# Fitting a minibinder to a fungal plectin/eS10 domain

The target is a fungal protein containing a plectin/eS10 N-terminal domain. Its site is a stretch of β-sheet flanked by helices and loops, with exposed valines and aromatic rings beside a cluster of glutamates.

Target sequence: MLIPKEDRKKIHQYLFQEGVVVAKKDFNQPKHEEIDTRNLFVIKALQSLTSKGFVKTQFSWQYYYYTLTDEGIEHLREDLNIPEGILPVTRLQKAAPERQQNRGPRRAGAPQGEGYRRRAPRD

Starting binder, 71 residues: GKKLSKKEKEKMVAAARPILQQVAEQFRDYRSSPSVKRALRKIAKPFIKAGKGSPELKEALLRIIRELLRN

Computed backbone of the complex, before any changes:
């Protein structure tokens, strides 16, 4: 099946940005719920990426769950001409504030006046 | 909609859990990111819809997400 270049780009951009796509197995659904293209195009494009090792597919209860792999990130980066420093939002190093939303962690501490990293579960 | 039986709710939770686990493992170094929580909720949404909006099913799935993202 031929997918128009514009629609394929929408699908690839969404997958790179979000890291996950969920699609209902419903070939009569005219549009995907979050990507502005035909649902069938989403399923077929991601099936192709899955066969190449760029996406992992799981299926349950009439839905496909597609997750972009590390190899898939680099493939889409090249395909979309995305600069090396740009990462999917699911891979951004946004600091997790240590639960000190009011600052007041009772743990050990003190009033949390630290604008620094807390634990080191960042890469 | 019709009410789901307890068994049907349990079956849906059991089907969702491994998918949520795999995705949480994929992003394990970034699980404090709000975007990862959003991705997991995106996965849970079809199960909640198939469950006819059952509050018990929704809460069970959100609890799994919270546990997977703990710390």
């Amino acid at each position: 099946m031929l997918i128009p270049k514009e629609d394929r780009k929408k699908i690839h951009q969404y997958l790179f940005q979000e890291g996950v796509v969920v699609a209902k197995k419903d070939f009569n659904q005219p549009k995907h719920e979050e990507i502005d293209t035909r649902n069938l195009f989403v399923i077929k494009a991601l099936q192709s990426l899955t066969s190449k090792g760029f996406v992992k597919t799981q299926f349950s209860w009439q839905y496909y769950y597609y997750t972009l792999t590390d190899e898939g990130i680099e493939h889409l980066r090249e395909d979309l001409n995305i600069p090396e420093g740009i990462l999917p939002v699911t891979r951004l190093q946004k600091a997790a504030p240590e639960r000190q939303q009011n600052r007041g962690p009772r743990r050990a501490g003190a009033p949390q006046g630290e604008g620094y990293r807390r634990r080191a579960p960042r890469d | 909609g019709k009410k789901l039986s307890k068994k049907e709710k349990e079956k849906m939770v059991a089907a969702a859990r491994p998918i949520l686990q795999q995705v949480a493992e994929q992003f394990r170094d970034y699980r404090s990111s709000p975007s990862v929580k959003r991705a997991l909720r995106k996965i849970a949404k079809p199960f909640i819809k198939a469950g006819k909006g059952s509050p018990e099913l929704k809460e069970a799935l959100l609890r799994i997400i919270r546990e997977l993202l703990r710390n």

The binder lays two helices across this site. Helix 1 runs from target W61 past Q58 to T67, a connecting loop sits by target T90, and helix 2 returns over target V20, V22 and Y65. All structures and outcomes here come from computation rather than measurement.

## The connecting loop and its flanking helices

Trial 1 makes P18R/K49Y. Binder P18, in helix 1, only grazes target Q58, while K49, in helix 2, forms a salt bridge with target E33. The result is likely on par with the starting design, which stays. Neither new side chain finds a steady partner, so that salt bridge seems dispensable.

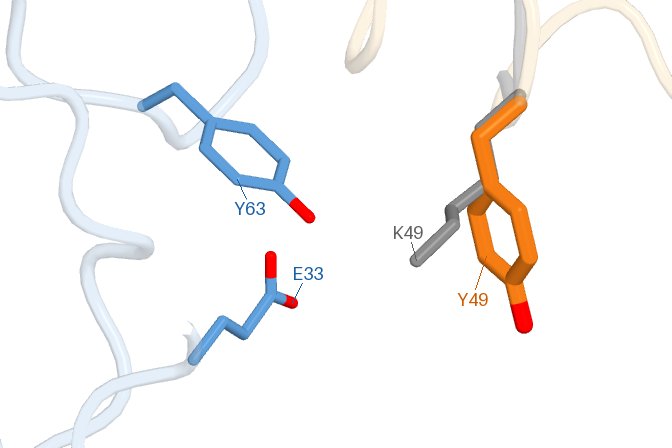
K49Y beside target E33 and Y63, with the old side chain in gray, the new one in orange and target residues in blue. Each close-up shows one of several predicted models, with close polar atoms joined by dashes; a bond that most other predictions lack is treated as absent in the text.

Trial 2 makes Y30N/K42Y. In the binder's loop, Y30 rests on target T90, R91 and Q93. In helix 2, K42 hydrogen-bonds to target Y14 and pairs with E18 and E34. The swaps are predicted to yield an equivalent binder and are not kept. N30 hydrogen-bonds to the backbone of target L92, and Y42 lies over target V20, V21, V22 and E34, bonding to the V22 backbone. The new packing may offset the lost charge pairs.

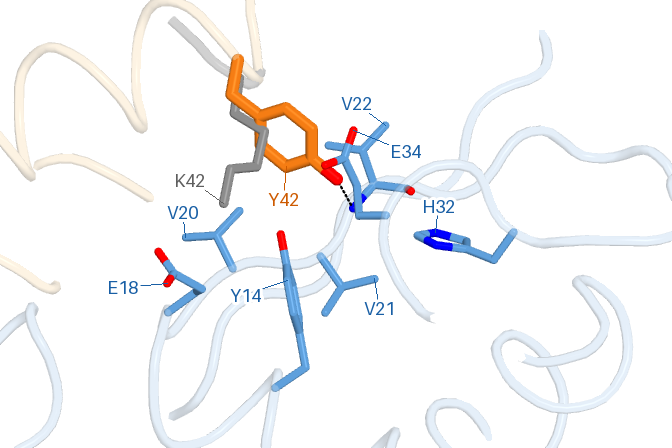
K42Y among target Y14, E18, V20, V22 and E34.

Trial 3, K11W/Y30K, replaces the same loop tyrosine and a helix 1 lysine that brushes target W61. Predicted binding appears unaffected, so the starting design stands. Neither new residue holds a contact, and the binder shifts, bringing its V23 onto target V20. The tyrosine's original packing apparently adds little.

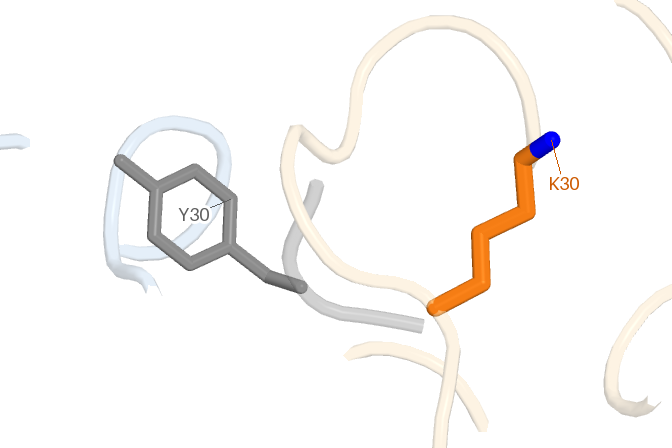
Y30K, with the old binder laid onto the new pose and no target residue near enough to draw.

Trial 4 makes V23A/F27L, toward the end of helix 1. V23 lightly touches target V20 and T67, and F27 sits against target V20, T67, T90 and R91. For this variant the predicted affinity improves greatly, and it becomes the best design so far.

L27 now packs against target G19 and T67, while A23 just reaches T67. The binder resettles: its Y30 moves onto target D70 and I73, and its R31 hydrogen-bonds to the backbone of target F16. Glycine leaves the target's backbone exposed, and smaller side chains may let the helix seat better there, though I cannot credit either swap alone.

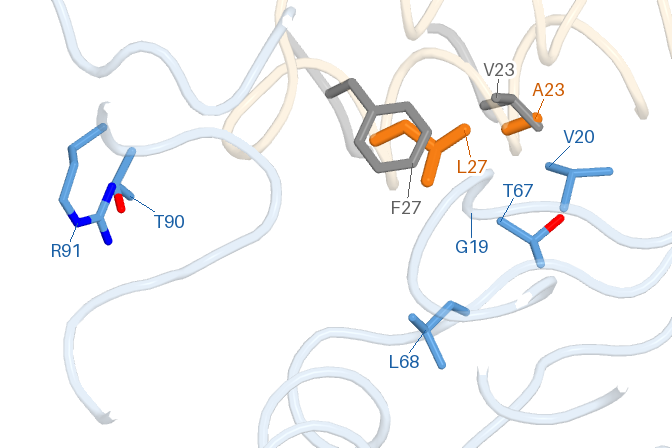
F27L and V23A with target G19, V20, T67, T90 and R91.

## The face over the sheet

Trial 5 makes K42F/I43V in helix 2. In the current pose, K42 hydrogen-bonds to target Y14, leans on E18 and pairs with E34, while I43 covers target V20 and Y65. This binder is predicted to engage the target far less tightly than the best design so far, and is dropped. It docks differently, with F42 against target V22, H32, E33, E34 and Y63, and V43 on Y63. Since tyrosine at 42 is tolerated in trial 2, lost charge may not be the whole explanation; the shorter side chain at 43 could matter too.

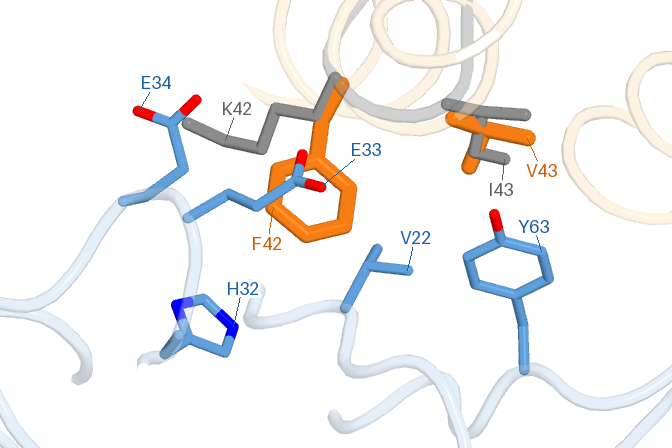
K42F/I43V near target V22, E33, E34 and Y63, with the old binder laid onto the new pose.

Trial 6 makes P18V/F47Y. P18 skims target Q58, and F47, in helix 2, nestles among target S60, W61 and Y65. Modelled binding deteriorates sharply, and the pair is discarded. Neither replacement keeps a steady contact, and the shifted binder loses the packing of L27 on target T67 and of Y30 on target D70 and I73. The added hydroxyl may be hard to accommodate, although the valine could share the blame.

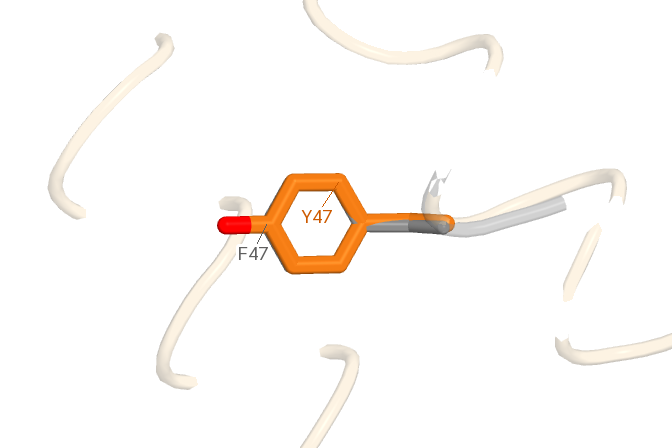
F47Y, with the old binder laid onto the new pose and no target residue within drawing range.

Trial 7, L27F/F47H, changes that same ring and restores phenylalanine where leucine meets target G19 and T67. This is likely a far poorer binder, and it is set aside. H47 hydrogen-bonds to target S60 and Y65, but F27 moves to target T90 and Y30 swings back to target R91. That resembles the starting arrangement, so I suspect the larger ring at 27 undoes the newer seating. A more polar residue at 47 may add to the cost.

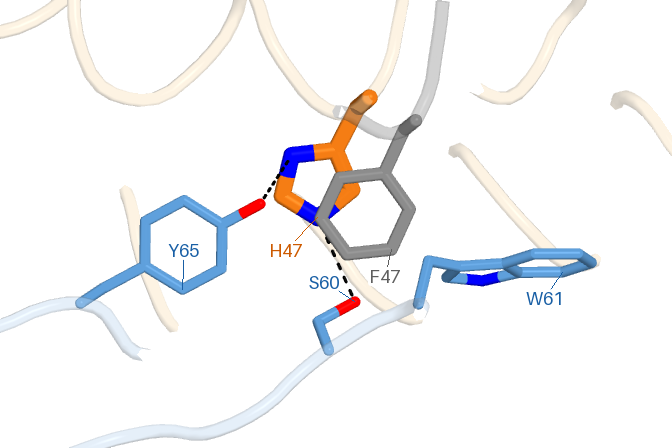
F47H beside target S60, W61 and Y65.

Trial 8 makes Q26K/K45E. Q26, in helix 1, lies on target T67 and T69 and hydrogen-bonds to D70; K45, in helix 2, has no steady partner. The swaps are predicted to yield a much looser binder and are not kept. The binder adopts another pose, with K26 at target Q58 and Y65 and E45 still unengaged. The contacts do not explain why it moves.

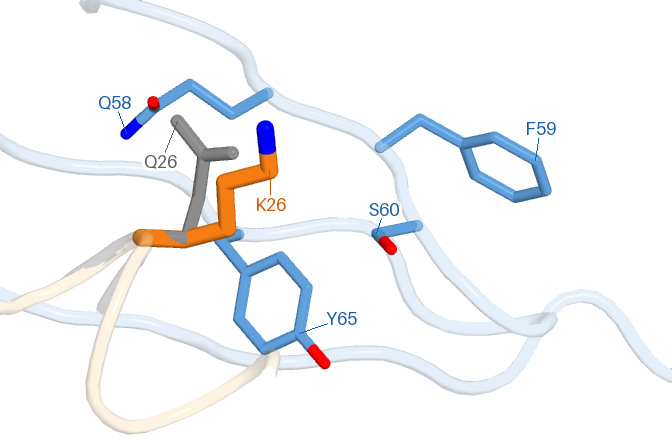
Q26K near target Q58, F59, S60 and Y65, with the old binder laid onto the new pose.

## Helix 1 and the loop beyond it

Trial 9 makes P18A/R31Y. P18 has its glancing contact with target Q58. The loop residue R31 hydrogen-bonds to the backbone of target F16 and Q17 and rests on P88 and V89. With these swaps, predicted binding appears enhanced, and this becomes the best design so far.

Y31 keeps the bond to target F16 and lays its ring over E18 and G19, while binder K42 gains a salt bridge to target E18. A flat ring plausibly suits this exposed backbone. A18 still hardly meets the target, but alanine supports a helix better than proline, so either swap could contribute.

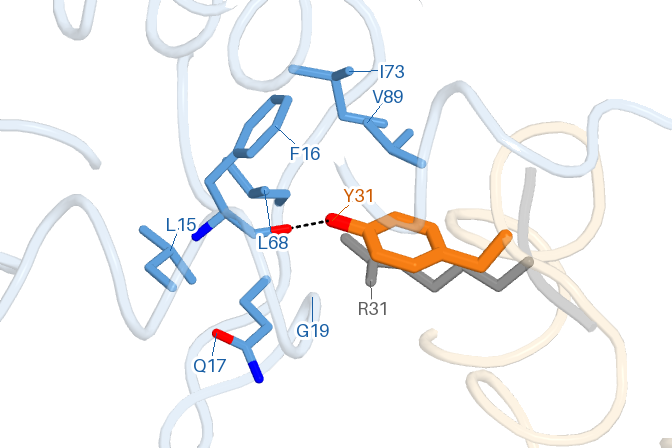
R31Y with target F16, Q17, G19 and V89.

Trial 10 makes L27R/Y30W. L27 sits on target G19 and T67, and Y30 on target D70 and I73. The predicted affinity declines steeply, and neither swap is kept. No reliable pose emerges, so there are no new contacts to read. My guess is that a long, charged arginine fits poorly in the leucine's place, though the tryptophan is not tested separately.

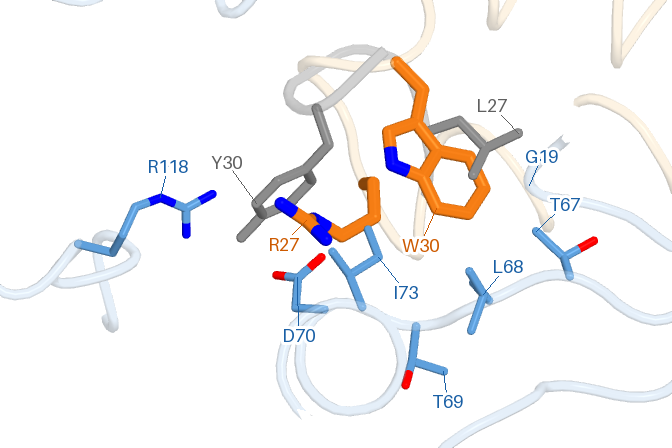
Y30W and L27R laid onto the earlier design's pose, near target G19, T67, D70 and I73.

Trial 11, Q26R/Y30R, replaces the same tyrosine and the glutamine lying on target T67 and T69. This binder is expected to engage the target about as tightly as the best design so far, which stays. R26 packs against target K56 and T67. R30 forms salt bridges with target D70 and E74, touches I73 and bonds to the V89 backbone. It also approaches target R91, whose like charge may cancel some of the benefit.

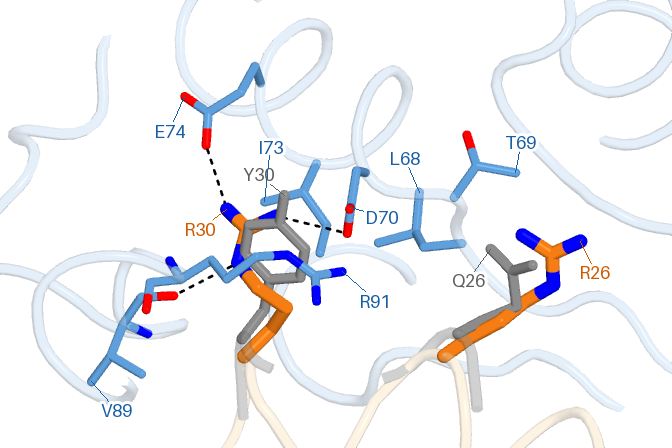
Y30R and Q26R with target T69, D70, I73, E74 and R91.

Trial 12 makes Q22S/Y30R. Besides the loop tyrosine, it replaces a helix 1 glutamine that leans on target K56 and hydrogen-bonds to Q58. Computed binding persists essentially unchanged, and the swaps are left behind. S22 hydrogen-bonds to target K56, perhaps trading one polar contact for another. R30 again pairs with target D70 and E74, now close to the positive R77 as well as R91.

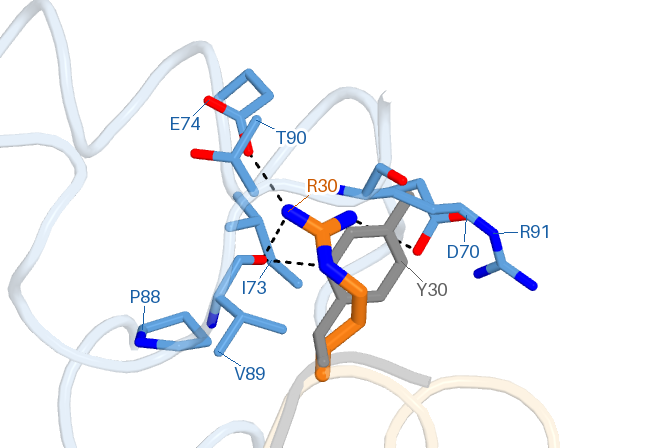
Y30R among target D70, I73, E74, V89 and R91.

## The acidic patch and the neighbouring sheet

Trial 13 makes K42R/A50Q in helix 2. K42 bonds to target Y14, pairs with E18 and E34 and touches V20; A50 has no regular contact. The variant is likely on par with the best design so far and is not adopted. R42 reproduces the hydrogen bond and both salt bridges, so either basic residue seems to serve. Q50 bonds to the backbone of target W61 without evident gain.

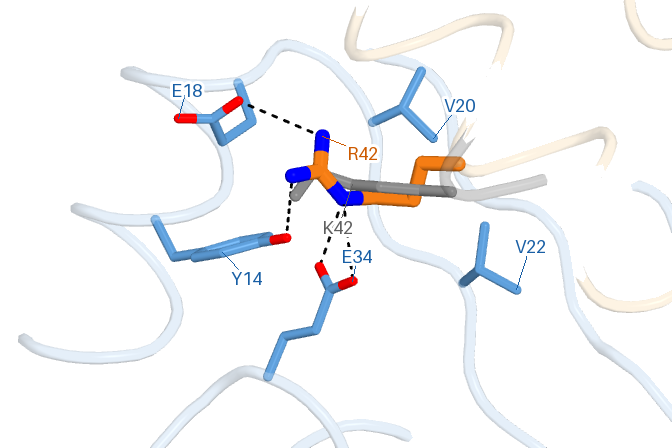
K42R with target Y14, E18, V20, V22 and E34.

Trial 14 makes L27I/I43V, where L27 meets target G19 and T67 and I43 rests on target Y65. The pair is predicted to yield a far looser binder and is dropped. The pose shifts, leaving I27 only brushing target V20 and T90, while V43 still reaches target Y65. Isoleucine branches next to the backbone and may be unable to sit as leucine does. However, I43V also features in the large loss of trial 5, so both swaps are suspect.

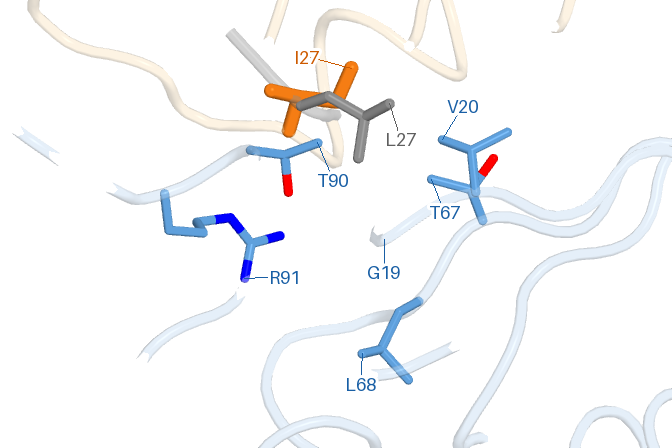
L27I near target G19, V20, T67 and T90.

## The rim of the interface

Trial 15 makes A15D/Y30R. A15, in helix 1, lies against target W61, and Y30 against target D70 and I73. Modelled binding appears unaffected, so the best design so far stays. D15 hydrogen-bonds to target S60, while binder L4 and E8 come onto target W61, possibly making up for the alanine. R30 pairs with target D70 and E74 near R77; surface salt bridges often gain little over contact with water.

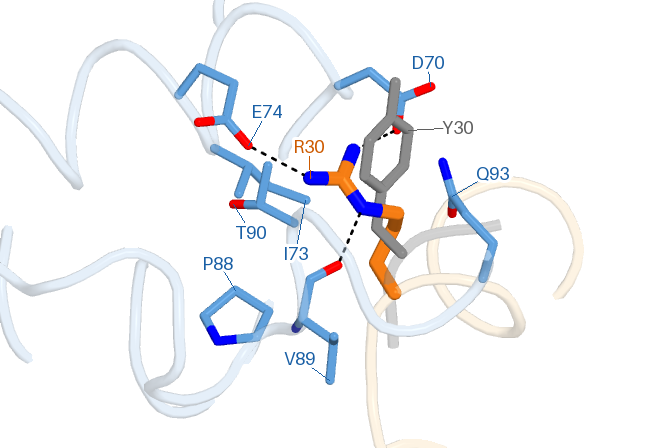
Y30R beside target D70, I73 and E74.

Trial 16 makes Q22S/K58E. Q22 contacts target K56 and Q58, whereas binder K58, in helix 3, has no steady hold on the target. The predicted affinity holds steady, and neither swap is carried forward. S22 again bonds to target K56 and E58 stays free, which supports the idea that a short polar residue suffices at 22.

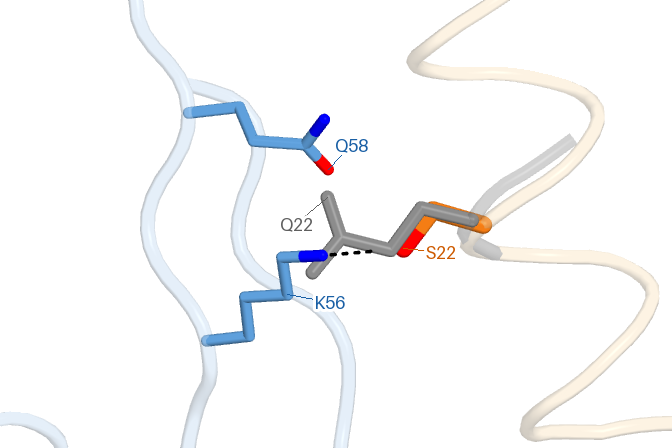
Q22S with target K56 and Q58.

Trial 17, Y30R/Y31N, replaces both loop tyrosines. Y30 rests on target D70 and I73, and Y31 covers target E18 and G19 while bonding to F16. This binder is predicted to engage the target less tightly than the best design so far, and is not kept. R30 retains only packing on target I73, and N31 has no lasting contact. Because Y30R is tolerated with other partners, losing the ring at 31 is the likelier cause.

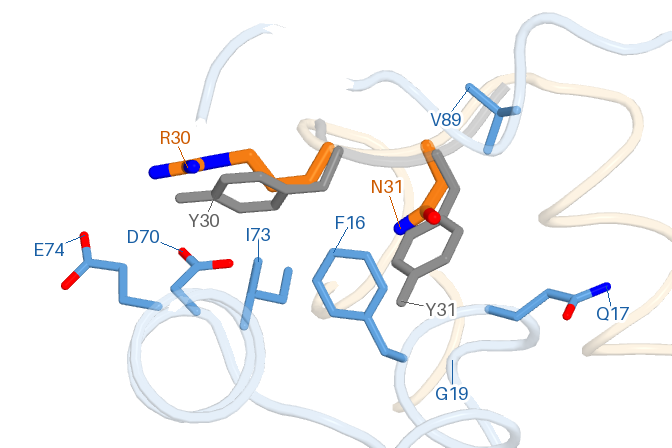
Y30R/Y31N with target F16, G19, D70 and I73.

## The whole interface

The best design overall comes from trial 9 and carries P18A/V23A/F27L/R31Y. It is predicted to bind far better than the start, with a confidently modelled interface.

Final sequence: GKKLSKKEKEKMVAAARAILQQAAEQLRDYYSSPSVKRALRKIAKPFIKAGKGSPELKEALLRIIRELLRN

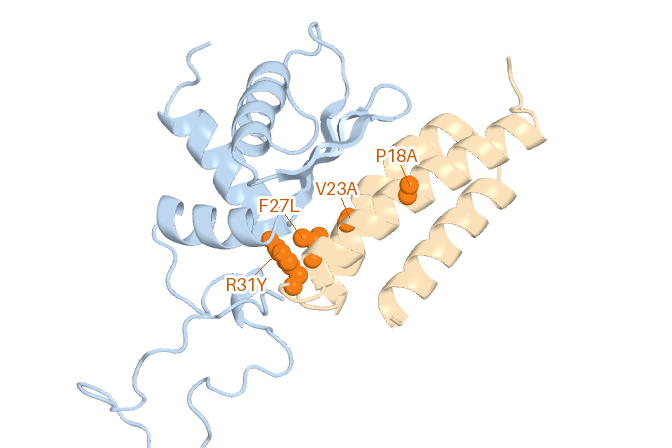
The final complex, with the target in pale blue, the binder in pale orange and the side chains of P18A/V23A/F27L/R31Y as orange spheres.

The predictions favor a binder seated closely around target G19, with leucine at 27 reaching target T67 and tyrosine at 31 bonding to the backbone of target F16. Alanines at 23 and 18 accompany these gains, and their shares are not separated. Over the sheet, the favored design keeps nonpolar side chains: binder I19, I43, P46 and F47 around target Y65, A39 on target V20, and M12 and A15 on target W61.

The acidic patch suits basic residues, with binder R38 facing target E18, and lysine or arginine at 42 spanning target E18 and E34. The rim is more forgiving, accepting aspartate at binder position 15, serine at 22 and arginine at 26 or 30, though the added salt bridges bring no predicted gain.

With the caution that every swap is tested in a pair, the predictions argue against aromatic, β-branched or positively charged residues at 27, valine at 43, more polar rings at 47, asparagine at 31, and the combination Q26K/K45E.